Designing a minibinder against a PilT domain protein from Nitrospirota

Target sequence: MLFVFVDTSALVAFFDKSDNHHLEAIAKMKVIKQQKIKLLMSDYIFDETVTMVLAKVGHKIAVEVGESILNQHIIKIVSLSDAIKRRAWEYFKRHNDKIYSFTDCTSFVLMEEKGISYYFSFDDDFKRAGFIDIYRRYL

Starting binder sequence: VRRLIERLRRRLRAQGGSGQELVAIAEGLVDVDDEEMSRGVDELMDRLAENDDIDPSIKVLVFQLALAVA

Computed backbone of the complex, before any changes:
Amino acid sequence: MLFVFVDTSALVAFFDKSDNHHLEAIAKMKVIKQQKIKLLMSDYIFDETVTMVLAKVGHKIAVEVGESILNQHIIKIVSLSDAIKRRAWEYFKRHNDKIYSFTDCTSFVLMEEKGISYYFSFDDDFKRAGFIDIYRRYL
Amino acid sequence: VRRLIERLRRRLRAQGGSGQELVAIAEGLVDVDDEEMSRGVDELMDRLAENDDIDPSIKVLVFQLALAVA
């Protein structure tokens, strides 16, 4: 089963018409659906996504997005283990010349741990970290 | 999937306006095979991209539907 890591930027772009990546997010979601690709995120990404939708769109929609992720088995949410968090902290410390957030580092370490190479994100840091945009796989 | 389509139809009718344009698409998804369902969901997503005034809650329903069909 192929998992693709999805982050906050992709989800916010889907729901926010004013986002510069809105049309691209819709196009990628169609590919994901057509190819029967399963999505995965961490609990840190879930937190960030709901918080960002609250700020950009509103509380009602943030609740609906959160409920859809939690209750529908549509996107697999992985709780970050203490081991992954420690490895992410070491990763963060080693890359002092990059602009990675700590959340990004947890995502990269989780992807490595799970053997996930592909992402659905508009954050350039995934490419910088050596991961592959899902579009490269299917287009 | 059936419950999501019923909720979608209801929300589109309630919104009116641009939502009305999508009602026929959503109504056409009752009792269809997987291939026709997939095409209809693609059309719904395309219409969301084209319409500025669709309620975000409808976007969430279409998102849920797209993943449920995957």
């Amino acid at each position: 089963m192929l998992f693709v890591f999805v982050d906050t930027s992709a989800l916010v772009a889907f729901f926010d018409k004013s986002d510069n990546h809105h049309l691209e997010a819709i196009a990628k979601m169609k590919v994901i659906k057509q190819q029967k690709i399963k999505l995965l995120m961490s609990d840190y990404i879930f937190d960030e996504t709901v918080t960002m939708v609250l700020a950009k769109v509103g509380h009602k929609i943030a609740v609906e997005v959160g409920e859809s992720i939690l209750n529908q088995h549509i996107i697999k949410i992985v709780s970050l283990s203490d081991a992954i968090k420690r490895r992410a902290w070491e990763y963060f410390k080693r890359h002092n010349d990059k602009i990675y957030s700590f959340t990004d580092c947890t995502s990269f370490v989780l992807m490595e741990e799970k053997g996930i190479s592909y992402y659905f994100s508009f954050d350039d840091d995934f490419k910088r970290a050596g991961f592959i945009d899902i579009y490269r796989r299917y287009l | 999937v059936r419950r999501l389509i019923e909720r979608l139809r209801r929300r589109l009718r309630a919104q009116g306006g641009s939502g009305q344009e999508l009602v026929a698409i959503a109504e056409g998804l009752v009792d269809v095979d997987d291939e026709e369902m997939s095409r209809g969901v693609d059309e719904l997503m395309d219409r969301l991209a084209e319409n500025d005034d669709i309620d975000p809650s409808i976007k969430v329903l279409v998102f849920q539907l797209a993943l449920a069909v995957a």

All structures and binding outcomes here are computed predictions, not measurements.

1. The first variant carries S57K and A70Y. Binder Ser57 grazes target Ile61 and Glu64, and binder Ala70 rests on target Lys33. Would these mutations make a poorer binder? Yes, a poorer one is predicted. The variant has no reliable bound position, so contacts cannot show which mutation is responsible. The starting sequence remains the working design.

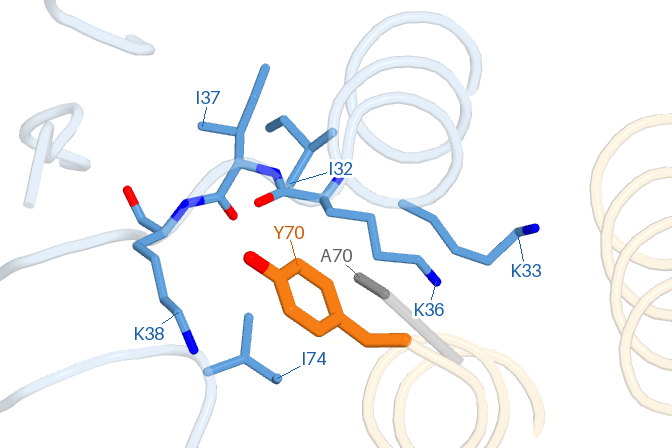
A70Y near target Ile32, Lys33 and Lys36, with the old side chain gray, the new one orange and target residues blue. Only one of the repeated predictions is pictured each time, with dashes for its possible hydrogen bonds; the text goes by what most predictions agree on, which may be fewer bonds.

2. Binder Met45 lies against target Met29, Lys30 and Lys33, and binder Pro56 against target Val57 and Ile61. Does M45L with P56A hurt or help? It helps predicted binding, and both mutations are kept. Leu45, in binder helix 3, meets target Phe14, Ile26 and Lys30, while Ala56, in helix 4, retains target Ile61. Leucine may fit this hydrophobic patch better, and alanine may suit the helix, but their effects cannot be separated.

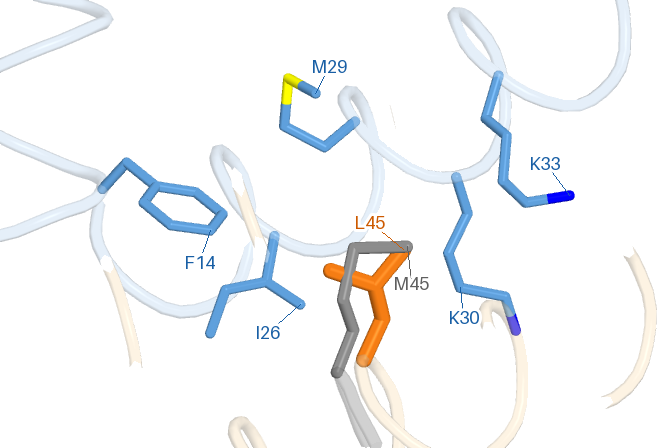
M45L among target Phe14, Ile26, Met29, Lys30 and Lys33.

3. Binder Val69, at the end of helix 4, touches target Lys33. Is V69L beneficial, detrimental or neutral? It is predicted to be beneficial and joins the working design. Leu69 keeps that contact and adds a backbone hydrogen bond to target Lys36. Binder Ala70 trades target Lys33 for Ile32 and a backbone hydrogen bond to Lys38, suggesting that the binder's tail settles more favorably.

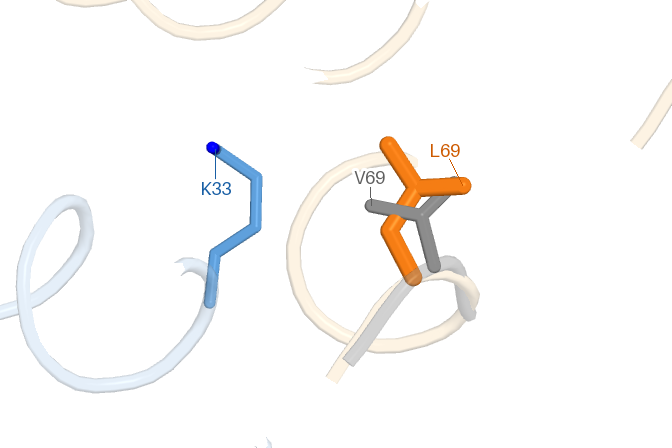
V69L beside target Lys33.

4. Binder Leu67, in helix 4, nestles among target Met29, Leu39, Ile74 and Ile75. Would L67D weaken binding? Yes, greatly, in the prediction, and Leu67 stays. No dependable complex emerges, probably because burying a short, charged side chain among hydrophobic ones is costly.

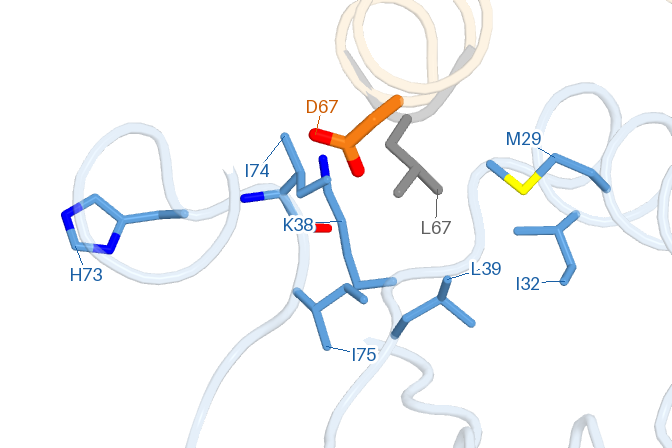
L67D with target Met29, Leu39, Ile74 and Ile75.

5. Binder Ala70 now touches target Ile32 and Lys36 and bonds through its backbone to Lys38. Does A70M hurt or help? Neither: predicted binding is about the same, and the mutation is not adopted. Met70 also reaches target Lys33 and Ile74, but the backbone bond goes, and binder Phe63 and Leu67 give up some hydrophobic contacts. Gains and losses may cancel.

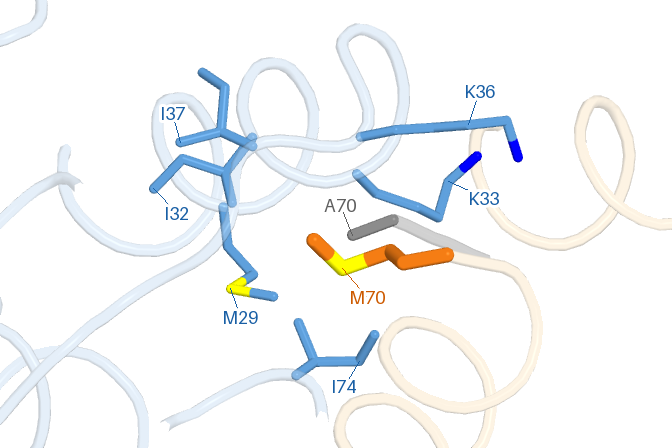
A70M among target Ile32, Lys33, Lys36 and Ile74.

6. In binder helix 3, Ser38 hydrogen-bonds to target Lys33. Binder Asp42 forms a salt bridge with that lysine, touches target Lys30 and hydrogen-bonds to Gln34. Is S38A with D42H beneficial, detrimental or neutral? Strongly detrimental, by prediction, and neither is kept. The binder finds no convincing placement, plausibly because target Lys33 loses both polar side-chain partners at once.

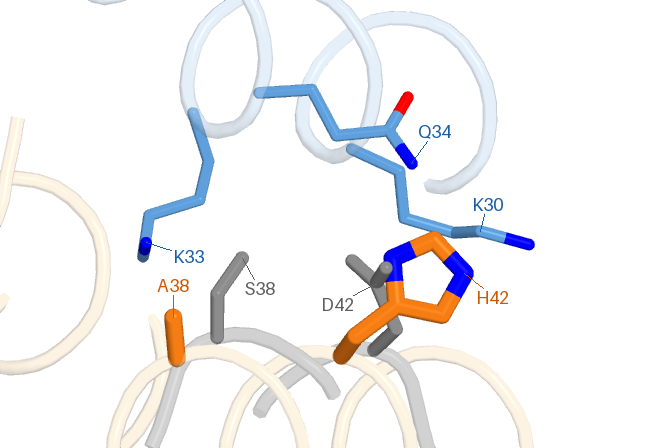
S38A and D42H facing target Lys30, Lys33 and Gln34.

7. Binder Ile54, in a loop, has no consistent target contact, while binder Lys59 leans on and hydrogen-bonds to target His22. With I54L and K59R, would the binder be poorer? No, it is predicted to be better, and both carry forward. Leu54 still has no regular partner, but Arg59 bonds to the backbone of target Phe15 and touches Lys17. Binder Arg11 and Ser57 also gain polar links to target Glu64. Arginine's reach may help, though a loop adjustment could contribute.

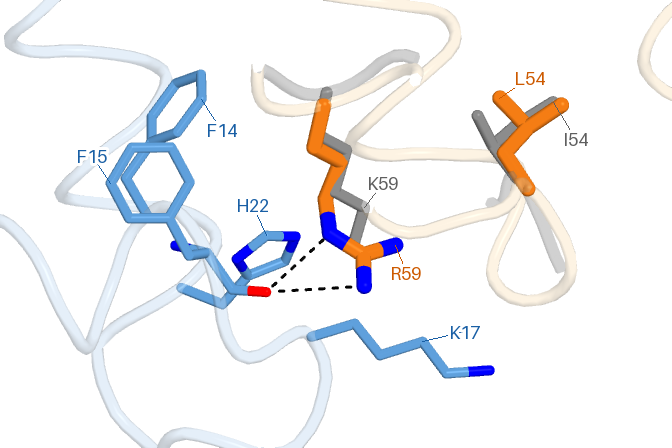
K59R and I54L with target Phe14, Phe15, Lys17 and His22.

8. Binder Gln64 touches target Ser68 and hydrogen-bonds to Gln72, and binder Ala66 brushes target Met29 and Lys33. Does Q64L with A66E hurt or help? It hurts predicted binding badly and is dropped. Leu64 contacts target Ser68, Gln72 and Ile75, and Glu66 forms a salt bridge with target Lys33. These gains may not repay the lost hydrogen bond and the packing surrendered by binder Val41 and Asp42.

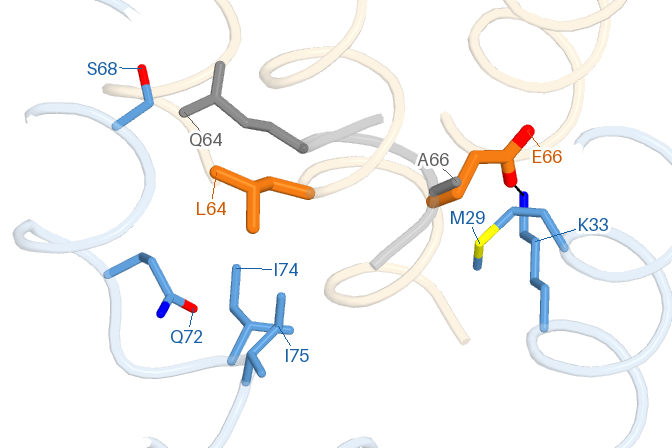
Q64L and A66E with target Met29, Lys33, Ser68, Gln72 and Ile75.

9. Binder Leu45 sits against target Phe14, Ile26 and Lys30. Is L45R beneficial, detrimental or neutral? The prediction is severely detrimental, with no trustworthy bound arrangement, so leucine stays. Arginine probably fails because it brings positive charge into a hydrophobic patch bordered by lysines.

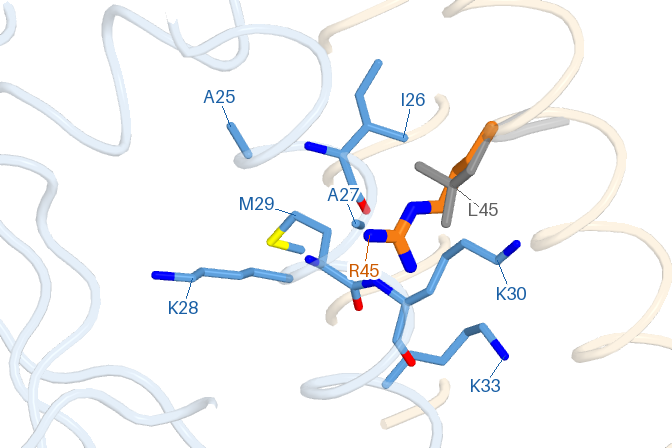
L45R, laid onto the working design's pose, near target Ile26, Met29, Lys30 and Lys33.

10. This variant combines L45I, R59L and A66N. Binder Leu45 occupies that same patch, Arg59 engages target Phe15 and Lys17, and binder Ala66 skims target Met29 and Lys33. Would binding suffer? Yes, it is predicted to be weaker, and the working design stands. Ile45 only grazes target Ile26, Leu59 touches target Phe15 and His22 without a hydrogen bond, and Asn66 meets target Met29. Looser packing at 45 and the missing bond are both plausible causes.

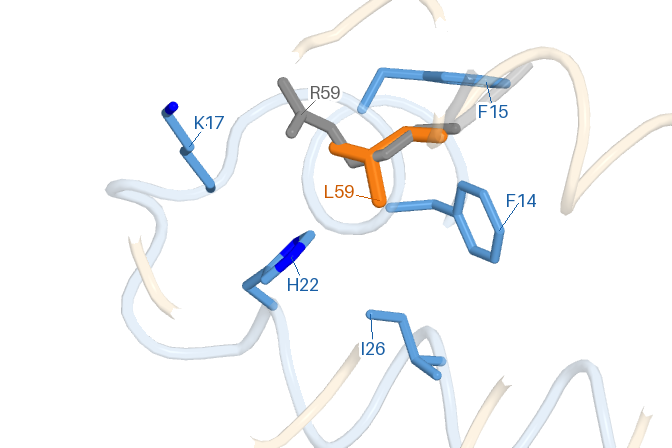
R59L near target Phe15, Lys17 and His22.

11. Binder Leu4 and Asp53 lightly touch target Gln72 and Lys17, respectively, and binder Val41 rests on target Lys33. Do L4K, V41M and D53Y together hurt or help? They hurt predicted binding greatly, and none is kept. Lys4 hydrogen-bonds to target Gln72, while Met41 and Tyr53 repeat the old contacts. Binder Gln64 switches its bond to target Ser68, and binder Leu67 loses target Ile75. These modest shifts do not explain so large a drop.

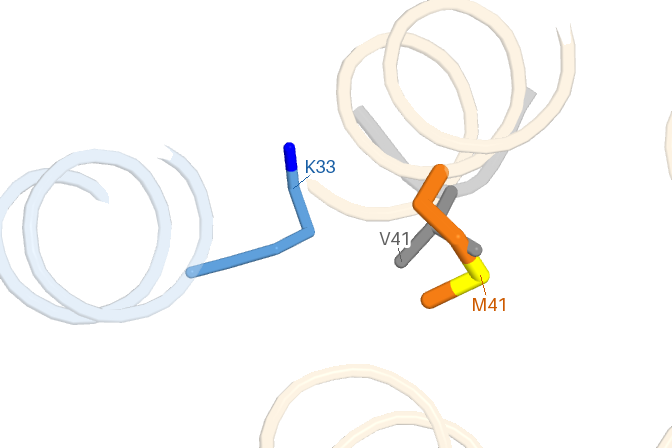
V41M beside target Lys33.

12. Binder Arg11 pairs with target Glu64 but lies near the like-charged Lys60. Binder Arg59 bonds to target Phe15, and binder Ala70 contacts target Ile32, Lys36 and Lys38. Is the combination of R11P, R59K and A70G beneficial, detrimental or neutral? It is computed to be very detrimental and is discarded. Pro11 has no lasting contact, Lys59 touches target Phe15 without bonding, and Gly70 keeps only the backbone bond to target Lys38. Beyond these losses, proline may disrupt binder helix 1.

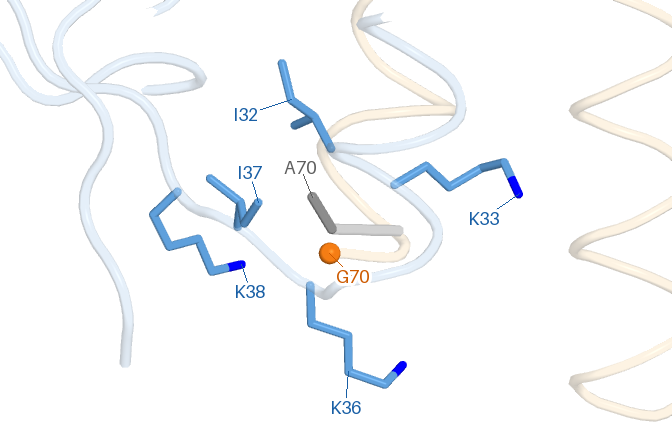
A70G near target Ile32, Lys36 and Lys38.

13. Binder Arg11 and Asp42 form salt bridges with target Glu64 and Lys33, respectively, and binder Leu45 covers target Phe14 and Ile26. Would R11H, D42Q and L45Y make a poorer binder? Yes, a far poorer one is predicted, and all are set aside. With no reliable complex, the cause is uncertain, but both bridging charges are removed and tyrosine may be too large for leucine's place.

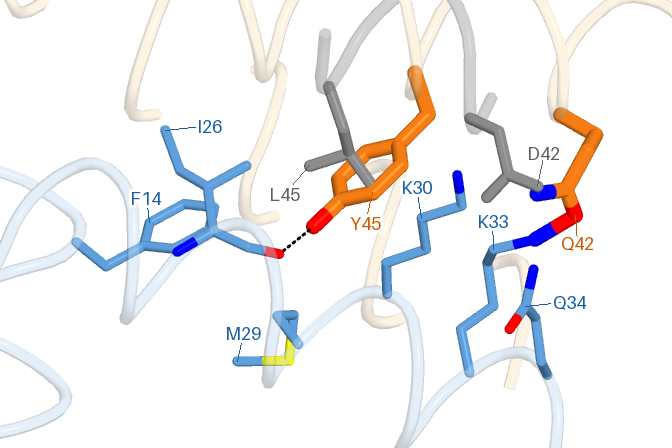
L45Y and D42Q with target Phe14, Ile26, Lys30, Lys33 and Gln34.

14. Binder Asp46 forms a salt bridge with target Lys30, and binder Asp52 makes a backbone hydrogen bond to target Lys17. Does D46W with D52K hurt or help? It sharply hurts predicted binding, so both aspartates stay. Lys52 still bonds to target Lys17, but Trp46 finds no steady partner, and binder Arg59 loses its bond to target Phe15. Removing two acids and adding a base probably suits this lysine-rich surface poorly.

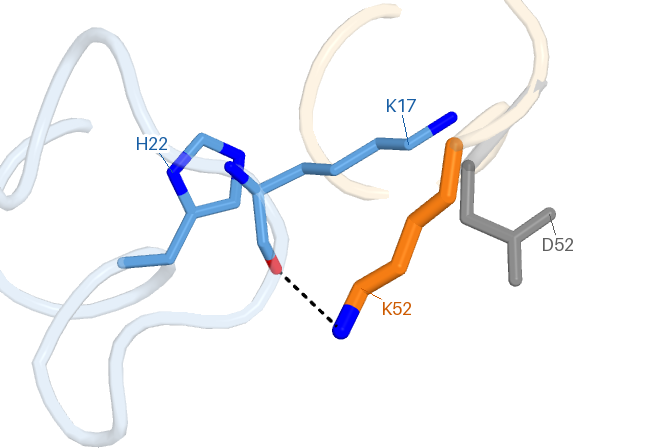
D52K near target Lys17 and His22.

15. Binder Ala70 still contacts target Ile32, Lys36 and Lys38, in a working design that has gained Leu54 and Arg59 since variant 5. Is A70M beneficial, detrimental or neutral here? It is predicted to be beneficial and is kept. Met70 again touches target Ile32, Lys33, Lys36 and Ile74. Its contacts do not explain the different outcome, which suggests that a mutation's value can depend on the rest of the sequence.

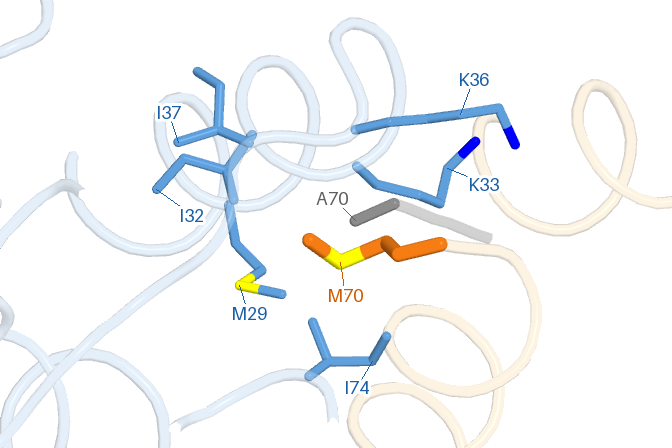
A70M with target Met29, Ile32, Lys33, Lys36 and Ile74.

16. Binder Leu12 has no regular target contact, Leu48 just reaches target Phe14 and Ile26, and binder Met70 lies among target Ile32, Lys33, Lys36 and Ile74. Would L12A, L48I and M70W weaken binding? No, stronger binding is predicted, and all three enter the working design. Ala12 remains without a partner, while Ile48 packs more fully against target Phe14 and Ile26. Trp70 keeps methionine's contacts and adds target Met29, a backbone bond to Lys36 and a bond to the backbone of Ile37. Its broad ring and NH donor seem well suited here, though the gain belongs to the set.

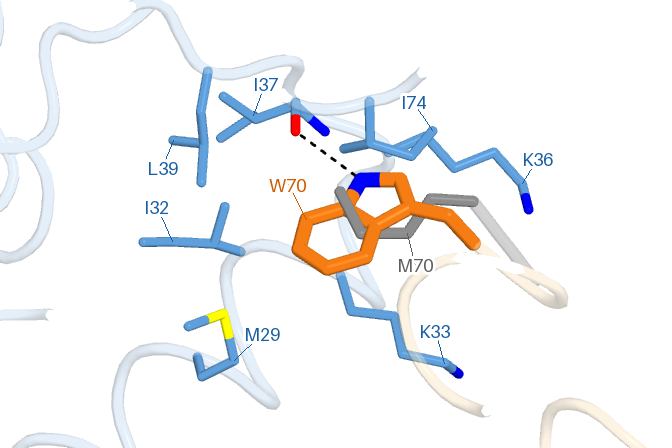
M70W among target Met29, Ile32, Lys33, Lys36, Ile37 and Ile74.

17. Binder Asp34 makes no consistent contact, Leu67 touches target Gln72, Ile74 and Ile75, and binder Trp70 fills the site just described. Are D34P, L67D and W70Q together beneficial or harmful? They are predicted to hurt severely, leave no credible bound position and are rejected. L67D alone was very damaging earlier and may suffice, although losing the ring or placing proline in helix 3 could add to the harm.

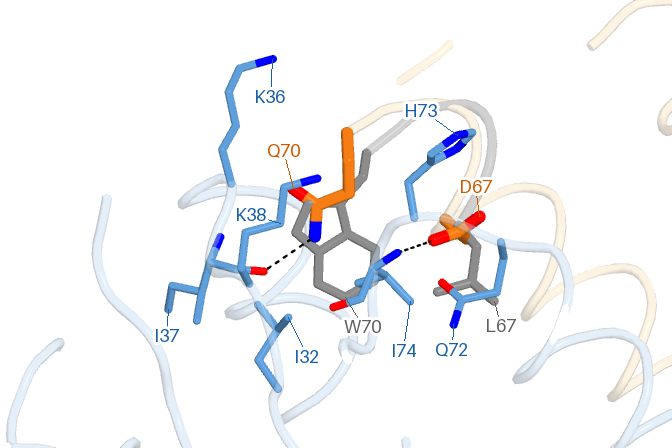
W70Q and L67D near target Ile32, Lys36, Ile37, Gln72 and Ile74.

18. Binder Asp52, in a loop, now only brushes target Lys17. Is D52W beneficial, detrimental or neutral? Detrimental, by prediction, so aspartate remains. Trp52 gains a backbone hydrogen bond to target Lys17 and touches Leu23, but binder Arg59 loses its bond to target Phe15. That loss, or removing negative charge near a lysine, may outweigh the gains, and either reading also fits variant 14.

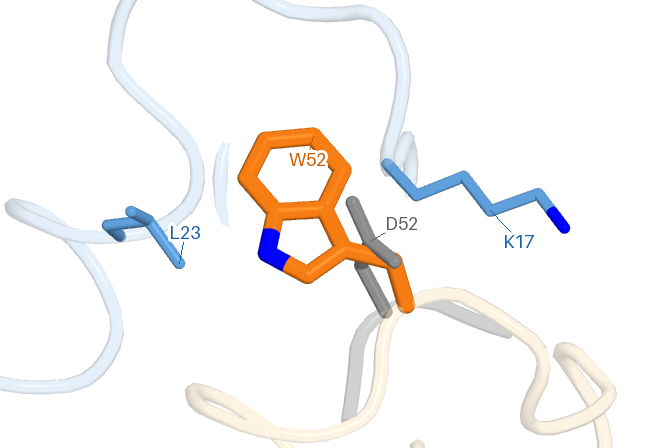
D52W beside target Lys17 and Leu23.

The best design is variant 16, which has a confidently modelled interface and is predicted to bind far better than the start. It carries L12A, M45L, L48I, I54L, P56A, K59R, V69L and A70W.

Final binder sequence: VRRLIERLRRRARAQGGSGQELVAIAEGLVDVDDEEMSRGVDELLDRIAENDDLDASIRVLVFQLALALW

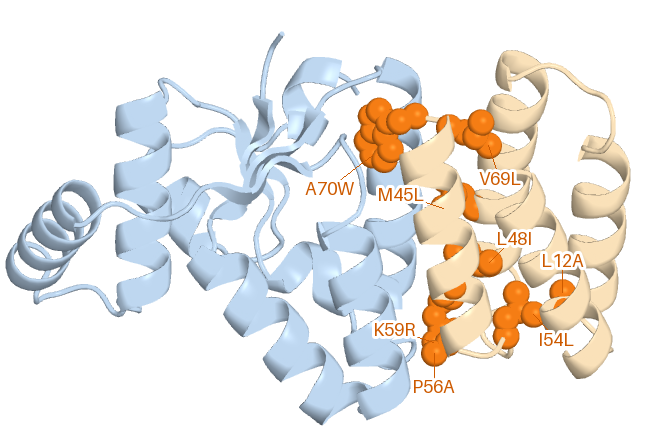
The final complex, with the target pale blue, the binder pale orange and side chains that differ from the start as orange spheres.

Against this target, the predictions favor a hydrophobic face formed by binder helices 3 and 4. Leu45 and Ile48 cover target Phe14 and Ile26, and binder Leu67 covers target Ile74 and Ile75. Binder Val60 and Phe63, never varied, pack around target Phe15. At the binder's tail, leucine is favored at 69 and a large, mostly nonpolar side chain at 70, with tryptophan in the best combination.

Around that face, the predictions favor polar partners: binder Ser38 and Asp42 for target Lys33, binder Asp46 for target Lys30, binder Asp52 near target Lys17, binder Arg59 for the backbone of target Phe15, and binder Gln64 for target Ser68 or Gln72. Most of these preferences rest on combined mutations. The clearest things to avoid are charge at binder positions 45 and 67 and the loss of acids facing the target's lysines. Extra packing that costs a hydrogen bond deserves caution too.